Interviewer: The target is a DUF4926 domain-containing protein from Bacillus, possibly just one domain of it: MKFEQYETVVLIEDDPTEDLKKGEVGTVVMIFTEPEEAYEVEFVDEEGKTKVQKAFLPEKLKKYL

The starting binder is a nanobody, numbered sequentially along its chain: DVQLVESGGGLVNPGGSLRLSCAASGRILRFATMGWFRQAPGKEREFVVAITSGGKTYDAVSLEGRFTISRDNAKNTVYLQINSLRPEDTAVYYCASSVGRIYDGELREETVNYWGQGTLVTVSS

Modelled complex:
Amino acid sequence: MKFEQYETVVLIEDDPTEDLKKGEVGTVVMIFTEPEEAYEVEFVDEEGKTKVQKAFLPEKLKKYL
Amino acid sequence: DVQLVESGGGLVNPGGSLRLSCAASGRILRFATMGWFRQAPGKEREFVVAITSGGKTYDAVSLEGRFTISRDNAKNTVYLQINSLRPEDTAVYYCASSVGRIYDGELREETVNYWGQGTLVTVSS
């Protein structure tokens, strides 16, 4: 697995369907292995509320360093 | 890597005040909720206070407003002001950062991505 649960990750490209930009930082909240490896990532707004939570393929993400 | 380094702990008299600092590396303060937890001897670590990237604050109701969090993004630092100190406030205080959501007005420990090493506050009895 490329990422662990609760790991901090970064989008490496825009996701215009959710109005997310390259460089947005989120948290892995769930890991899926079927039908293929995917990561549920939660992005929160400036008030600490969820603005987007959805699955991403591993190639859309990188670790926050 | 993200590193959080607390400072400002020490021995204080009851009724006194103390300001703790948490210096963060990187740009975590731009997007993370920052918070403080504490762990008294023999007890579980508990939520104290948090401040979101937008500046909204959340505090544990049981602490009755004696704990105030603030942030200075230019210095990449978060502060905890502790007033009216009591012996039961004796604990190791931990700086925390999370990109997870606030649940029920609190930053939940399981959503914390990075912890500091802790700084000891001792309130004499």

What does the site look like?

Designer: The target's strands supply Y6, T8, V25, T27, E42 and V44, and its loops add E46, E47, G48, T50, Y64 and L65. All structures and binding effects here are computed, not measured. The starting nanobody, our first parent sequence, has no reliable pose.

Interviewer: Then G55 in CDR2 has no defined contacts. Would G55M be worth keeping?

Designer: Not especially; predicted binding barely changes. Methionine finds no lasting partner on the target, and the parent sequence stays.

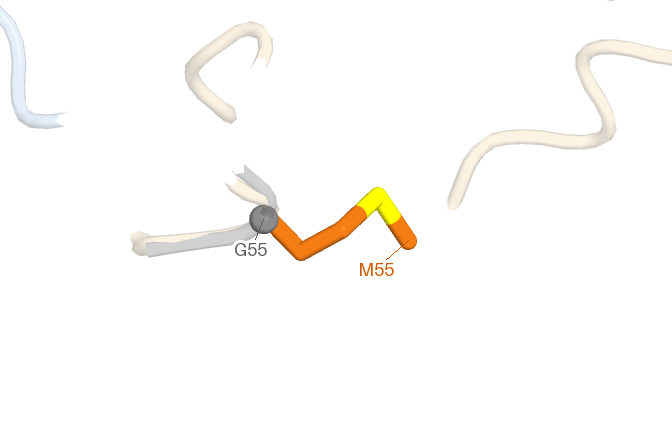
G55M, with no target residue near enough to draw; close-ups show old side chains in gray, new ones in orange and target residues in blue. Each close-up shows one of several predicted models, with close polar atoms joined by dashes; the discussion ignores those that don't recur across predictions.

Interviewer: Does pairing G55D with G100I in CDR3, also without defined contacts, weaken binding?

Designer: Yes, it is predicted to. The variant still has no dependable pose, so contacts cannot explain the decline.

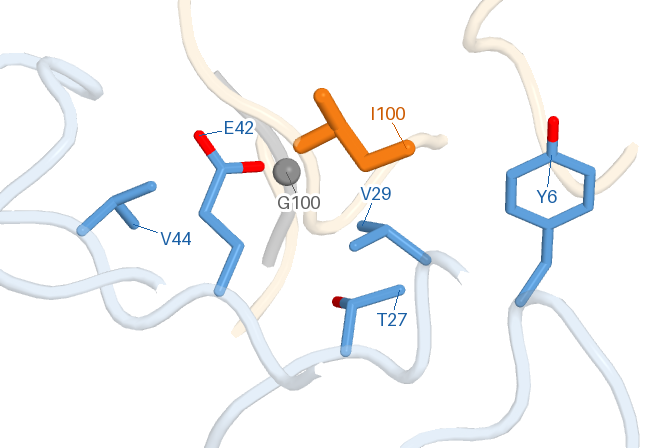
G100I with target Y6, T27, V29, E42 and V44.

Interviewer: Will V99Y and T111V, at two CDR3 positions with no established partners, let the binder engage more strongly?

Designer: Yes, more strongly in the prediction, and this becomes the parent sequence. Y99 packs against target V25 and Y64 and hydrogen-bonds to Y64, while V111 grazes target Y6 and T27. Covering these uncharged residues probably helps anchor the loop, though the swaps' contributions cannot be separated.

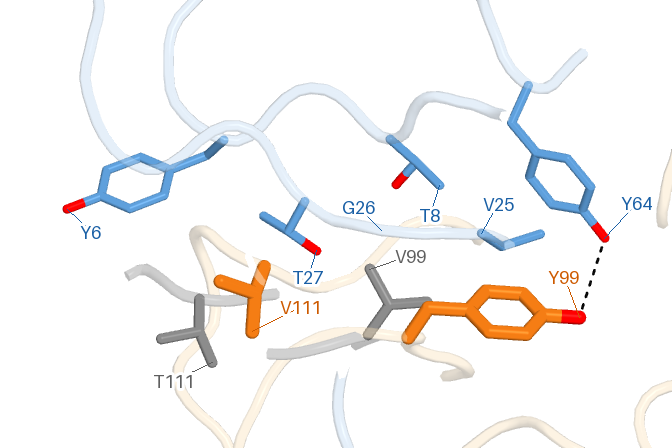
V99Y and T111V with target Y6, T8, V25, T27 and Y64.

Interviewer: S53 in CDR2 just brushes target E46. Would S53Y be worth adopting?

Designer: No, predicted binding declines sharply. The pose becomes uncertain, perhaps because the ring is too bulky for this turn.

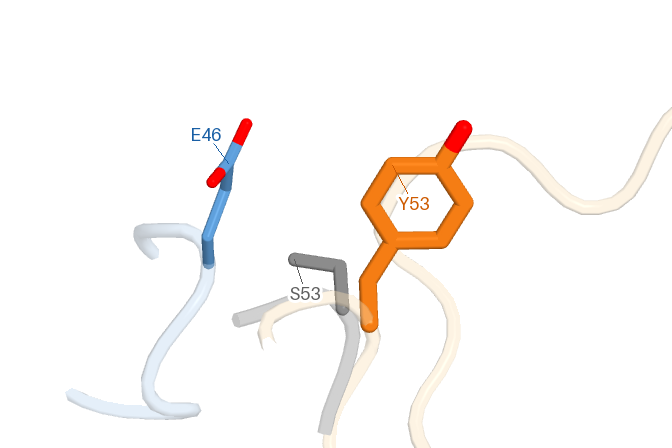
S53Y beside target E46.

Interviewer: In CDR3, I102 packs on target G48 and forms a backbone-to-backbone hydrogen bond with it, while E110 rests on target Y6. Does I102S with E110M weaken binding?

Designer: Yes, greatly, according to the model, and no clear pose remains. Serine could keep the backbone bond but offers less packing surface, and methionine removes a charge. Either might be responsible.

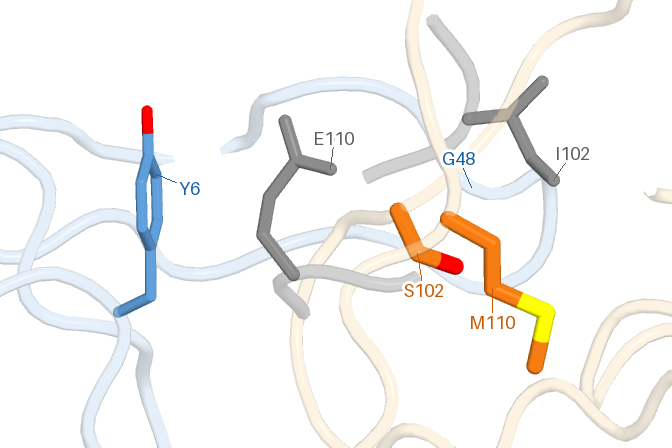
I102S and E110M laid onto the parent's pose, with target Y6 and G48.

Interviewer: The backbone of G54 in CDR2 hydrogen-bonds to that of target E46. Will G54A tighten the hold?

Designer: No, the expected hold is weaker and the pose unreliable. Glycine allows backbone angles that alanine disfavors, and this bond may need them.

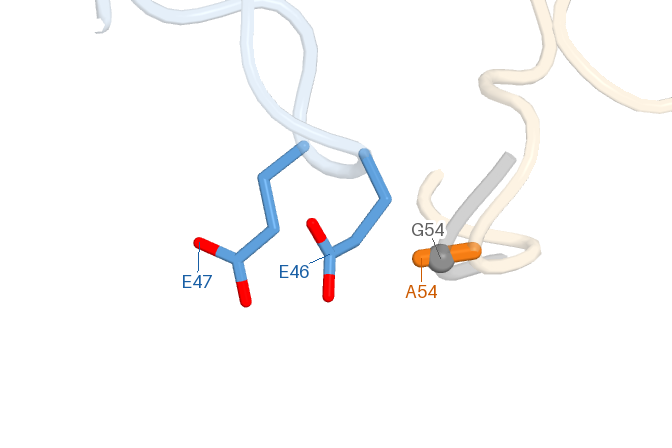
G54A near target E46 and E47.

Interviewer: Nearby, T52 hydrogen-bonds to the backbone of target E46 and packs on E47. Is T52Y worth keeping?

Designer: No, computed binding falls steeply, with no settled pose. Threonine holds its hydroxyl close to the backbone, whereas tyrosine's probably reaches too far for the same bond.

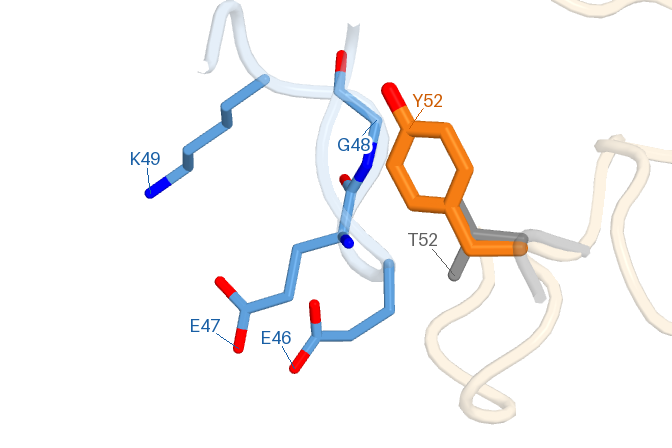
T52Y laid onto the parent's pose, with target E46, E47, G48 and K49.

Interviewer: Back at S53, with its light touch on target E46, does S53L weaken binding?

Designer: Yes, the predicted loss is large, and the pose is again uncertain. Together with the tyrosine result, this suggests the turn needs something small or polar.

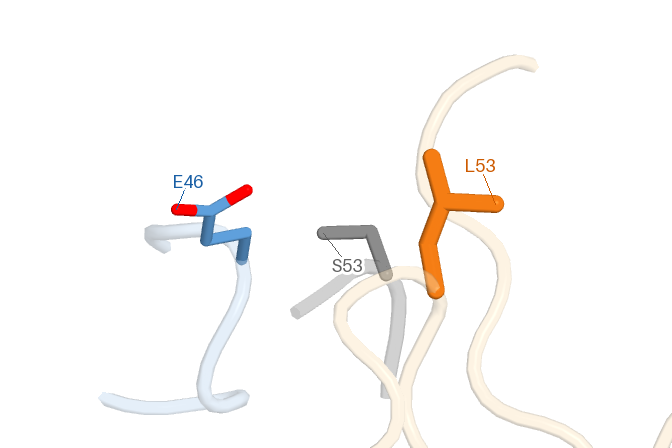
S53L beside target E46.

Interviewer: Y99 lies against target V25 and Y64, hydrogen-bonding to the latter. Will Y99D engage the target more strongly?

Designer: No, far less strongly in the model, which finds no trustworthy pose. Aspartate removes the ring and would put a charge against a largely nonpolar patch, both likely costs.

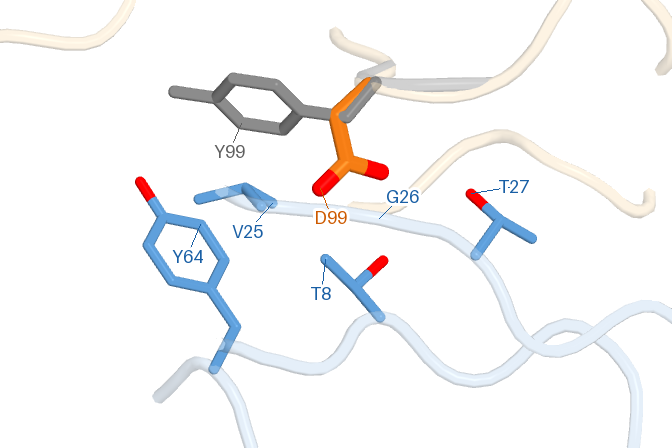
Y99D laid onto the parent's pose, with target T8, V25, T27 and Y64.

Interviewer: In CDR3, R101 packs on target E42 and forms a salt bridge with it, and Y114 hydrogen-bonds to the backbone of target L65. Would R101G with Y114D be worth adopting?

Designer: No, predicted binding declines heavily and the pose is lost. Glycine cannot make the salt bridge, and aspartate adds negative charge against an acidic target, but the blame cannot be divided.

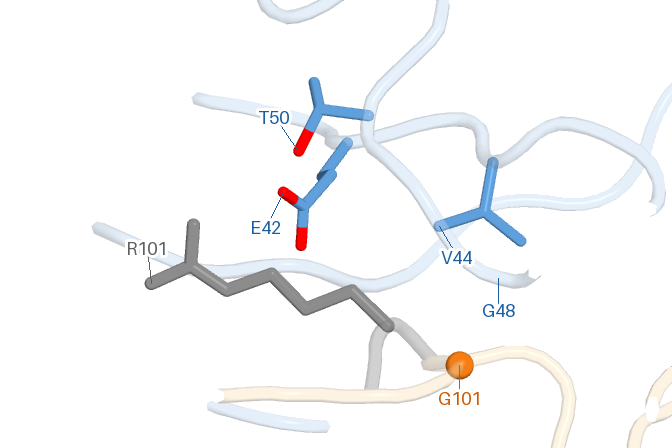
R101G laid onto the parent's pose, with target E42, V44, G48 and T50.

Interviewer: Does R101Y alone, replacing that partner of target E42, weaken binding?

Designer: Yes, severely, by the prediction, leaving no reliable pose. Tyrosine is large but neutral, so arginine's positive charge probably matters.

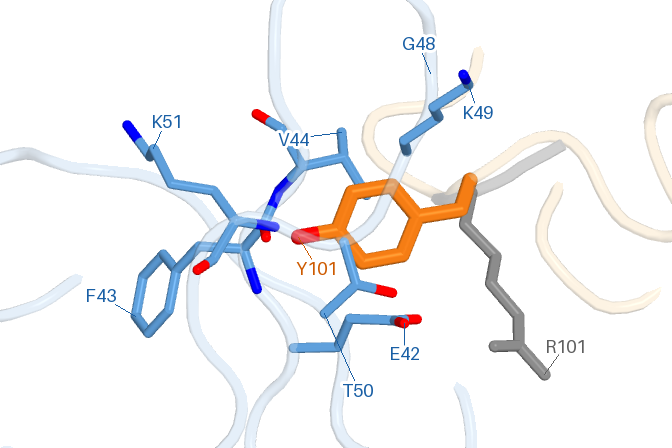
R101Y laid onto the parent's pose, with target E42, V44, G48 and T50.

Interviewer: Will Y114V, replacing the residue bonded to the backbone of target L65, let the binder engage more strongly?

Designer: Yes, much more strongly in the prediction, making this the parent sequence. Valine has no persistent target contact, so its contacts don't explain the gain. Removing the ring might let neighboring residues settle better.

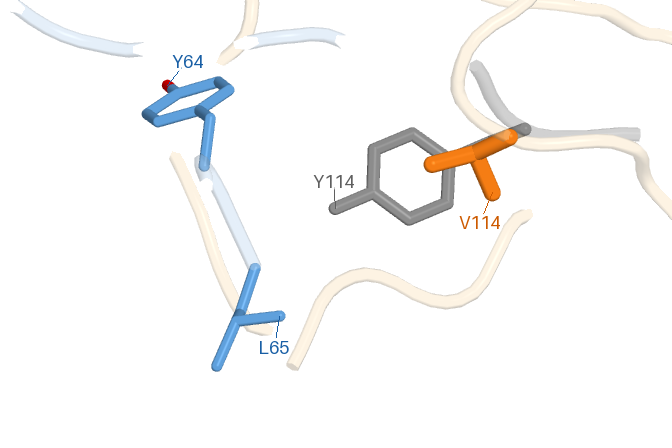
Y114V near target Y64 and L65.

Interviewer: Y99 now packs on target T8 as well as V25 and Y64, and keeps its hydrogen bond. Would reverting it with Y99V be worthwhile?

Designer: No, modelled binding drops sharply. Valine reaches only target V25. Binder R27 also loses its packing on target Y64 and its bond to the L65 backbone, and binder N113 leaves target T8. This isolates tyrosine's value and suggests it steadies the surrounding interface.

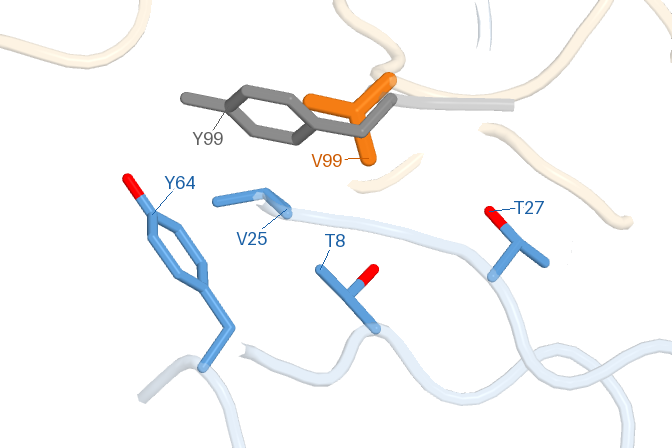
Y99V with target T8, V25, T27 and Y64.

Interviewer: G100 skims target T27 and V44, and E110 packs on target Y6. Does G100D with E110D weaken binding?

Designer: Yes, a large loss is predicted, with no clear pose. D100 would bring a charge near target E42, and the shorter D110 might fall short of Y6. Either is plausible.

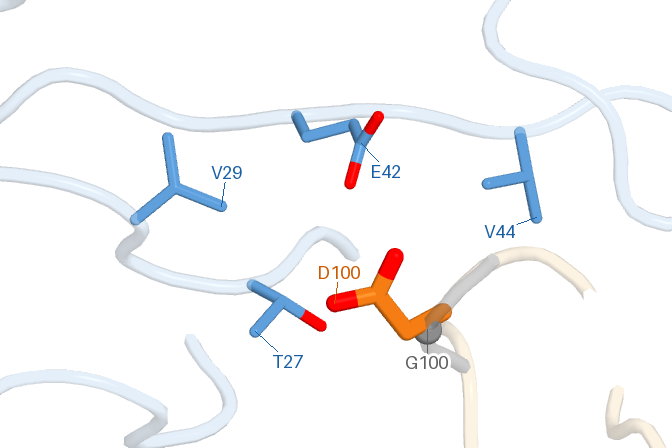
G100D laid onto the parent's pose, with target T27, V29, E42 and V44.

Interviewer: K56 in CDR2 packs on target E47 but sits near the like charge of target K49. Will K56I, with R101A at the E42 salt bridge, strengthen the hold?

Designer: No, the computed hold is far weaker and the pose uncertain. Any relief from repulsion seems outweighed by losing two positive charges near target glutamates, though K56I's own effect is unknown.

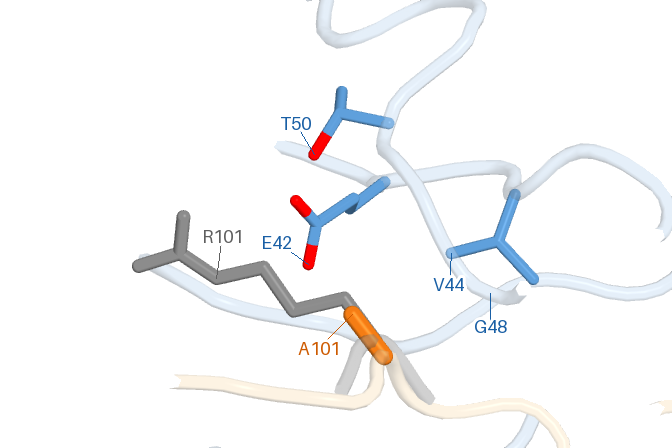
R101A laid onto the parent's pose, with target E42, V44, G48 and T50.

Interviewer: Y99 still contacts target T8, V25 and Y64, and R101 pairs with E42. Would Y99F with R101A be worth keeping?

Designer: No, predicted binding declines greatly. F99 still packs on target V25 and Y64 but loses T8 and the hydrogen bond. A101 only grazes target E42, V44, G48 and T50. Binder R27 loses its bond to target L65, and binder N113 its packing on T8. Ring packing alone seems insufficient, although the hydroxyl and salt bridge disappear together.

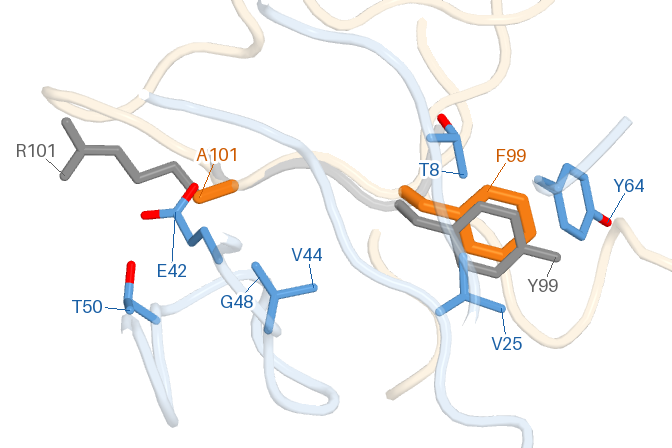
Y99F and R101A with target T8, V25, E42, V44 and Y64.

Interviewer: N113 in CDR3 packs on target T8 and hydrogen-bonds to it. Does N113A weaken binding?

Designer: No, it is predicted to strengthen it, and the swap joins the parent sequence. A113 packs on target T8 and Y64. Binder V2 gains packing on target Y64, and V111 on target T27, while binder R27 lets go of Y64 and L65, and Y99 of T8. The smaller side chain may allow a snugger nonpolar fit that outweighs the lost bonds.

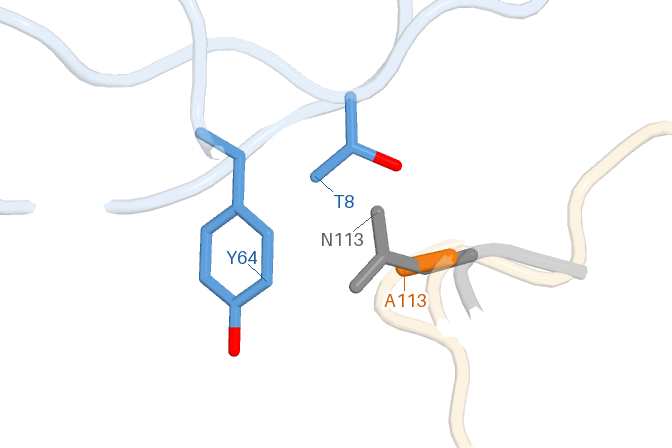
N113A with target T8 and Y64.

Interviewer: Y58 in CDR2 hydrogen-bonds to the backbone of target E47, and Y99 holds target V25 and Y64. Will Y58W with Y99D engage more strongly?

Designer: No, far less strongly in the prediction, and without a dependable pose. Y99D was already very damaging alone, so this says little about tryptophan.

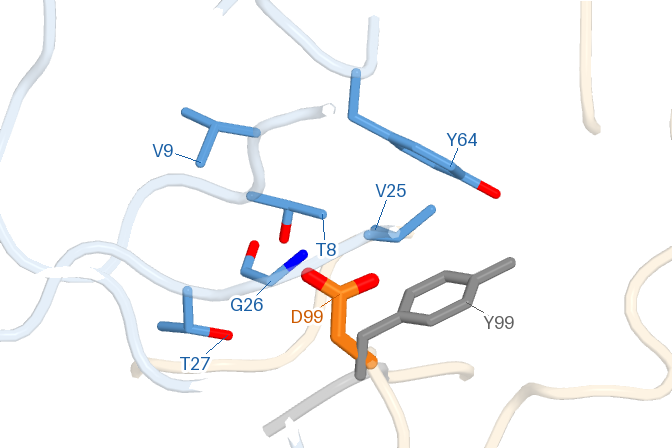
Y99D laid onto the parent's pose, with target T8, V25, T27 and Y64.

Interviewer: Which design comes out best overall?

Designer: The one carrying V99Y, T111V, N113A and Y114V. It has a confidently modelled interface and far better predicted binding than the start: DVQLVESGGGLVNPGGSLRLSCAASGRILRFATMGWFRQAPGKEREFVVAITSGGKTYDAVSLEGRFTISRDNAKNTVYLQINSLRPEDTAVYYCASSYGRIYDGELREEVVAVWGQGTLVTVSS

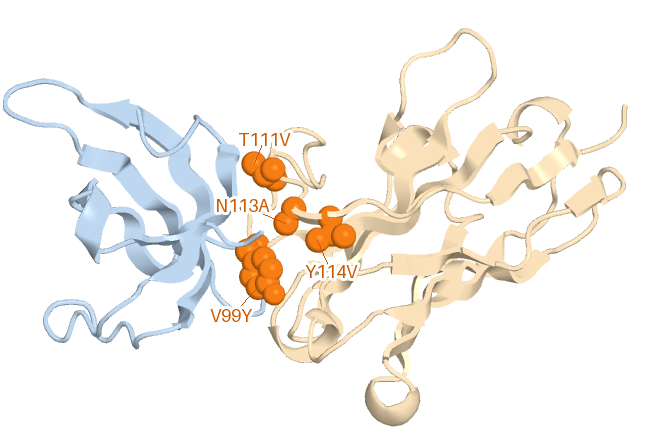
The final complex, with the target in pale blue, the binder in pale orange and side chains that differ from the start as orange spheres.

Interviewer: What does this target want from a binder?

Designer: The predictions favor tyrosine at binder position 99, against target V25 and Y64, and arginine at 101, paired with target E42. Around them they favor compact nonpolar residues: A113 on target T8 and Y64, V111 on T27, framework V2 on Y64 and L65, and valine over tyrosine at 114. Binder I102 meets target G48 and E110 meets Y6, though neither is tested alone.

Against the target's E46–E47 loop, the predictions favor keeping T52, S53 and G54 small, with T52 and G54 bonding to the target backbone. Binder K56 and Y58 add contacts with E47. They disfavor extra bulk at 52 to 54, aspartate or valine at 99, and loss of the positive charge at 101.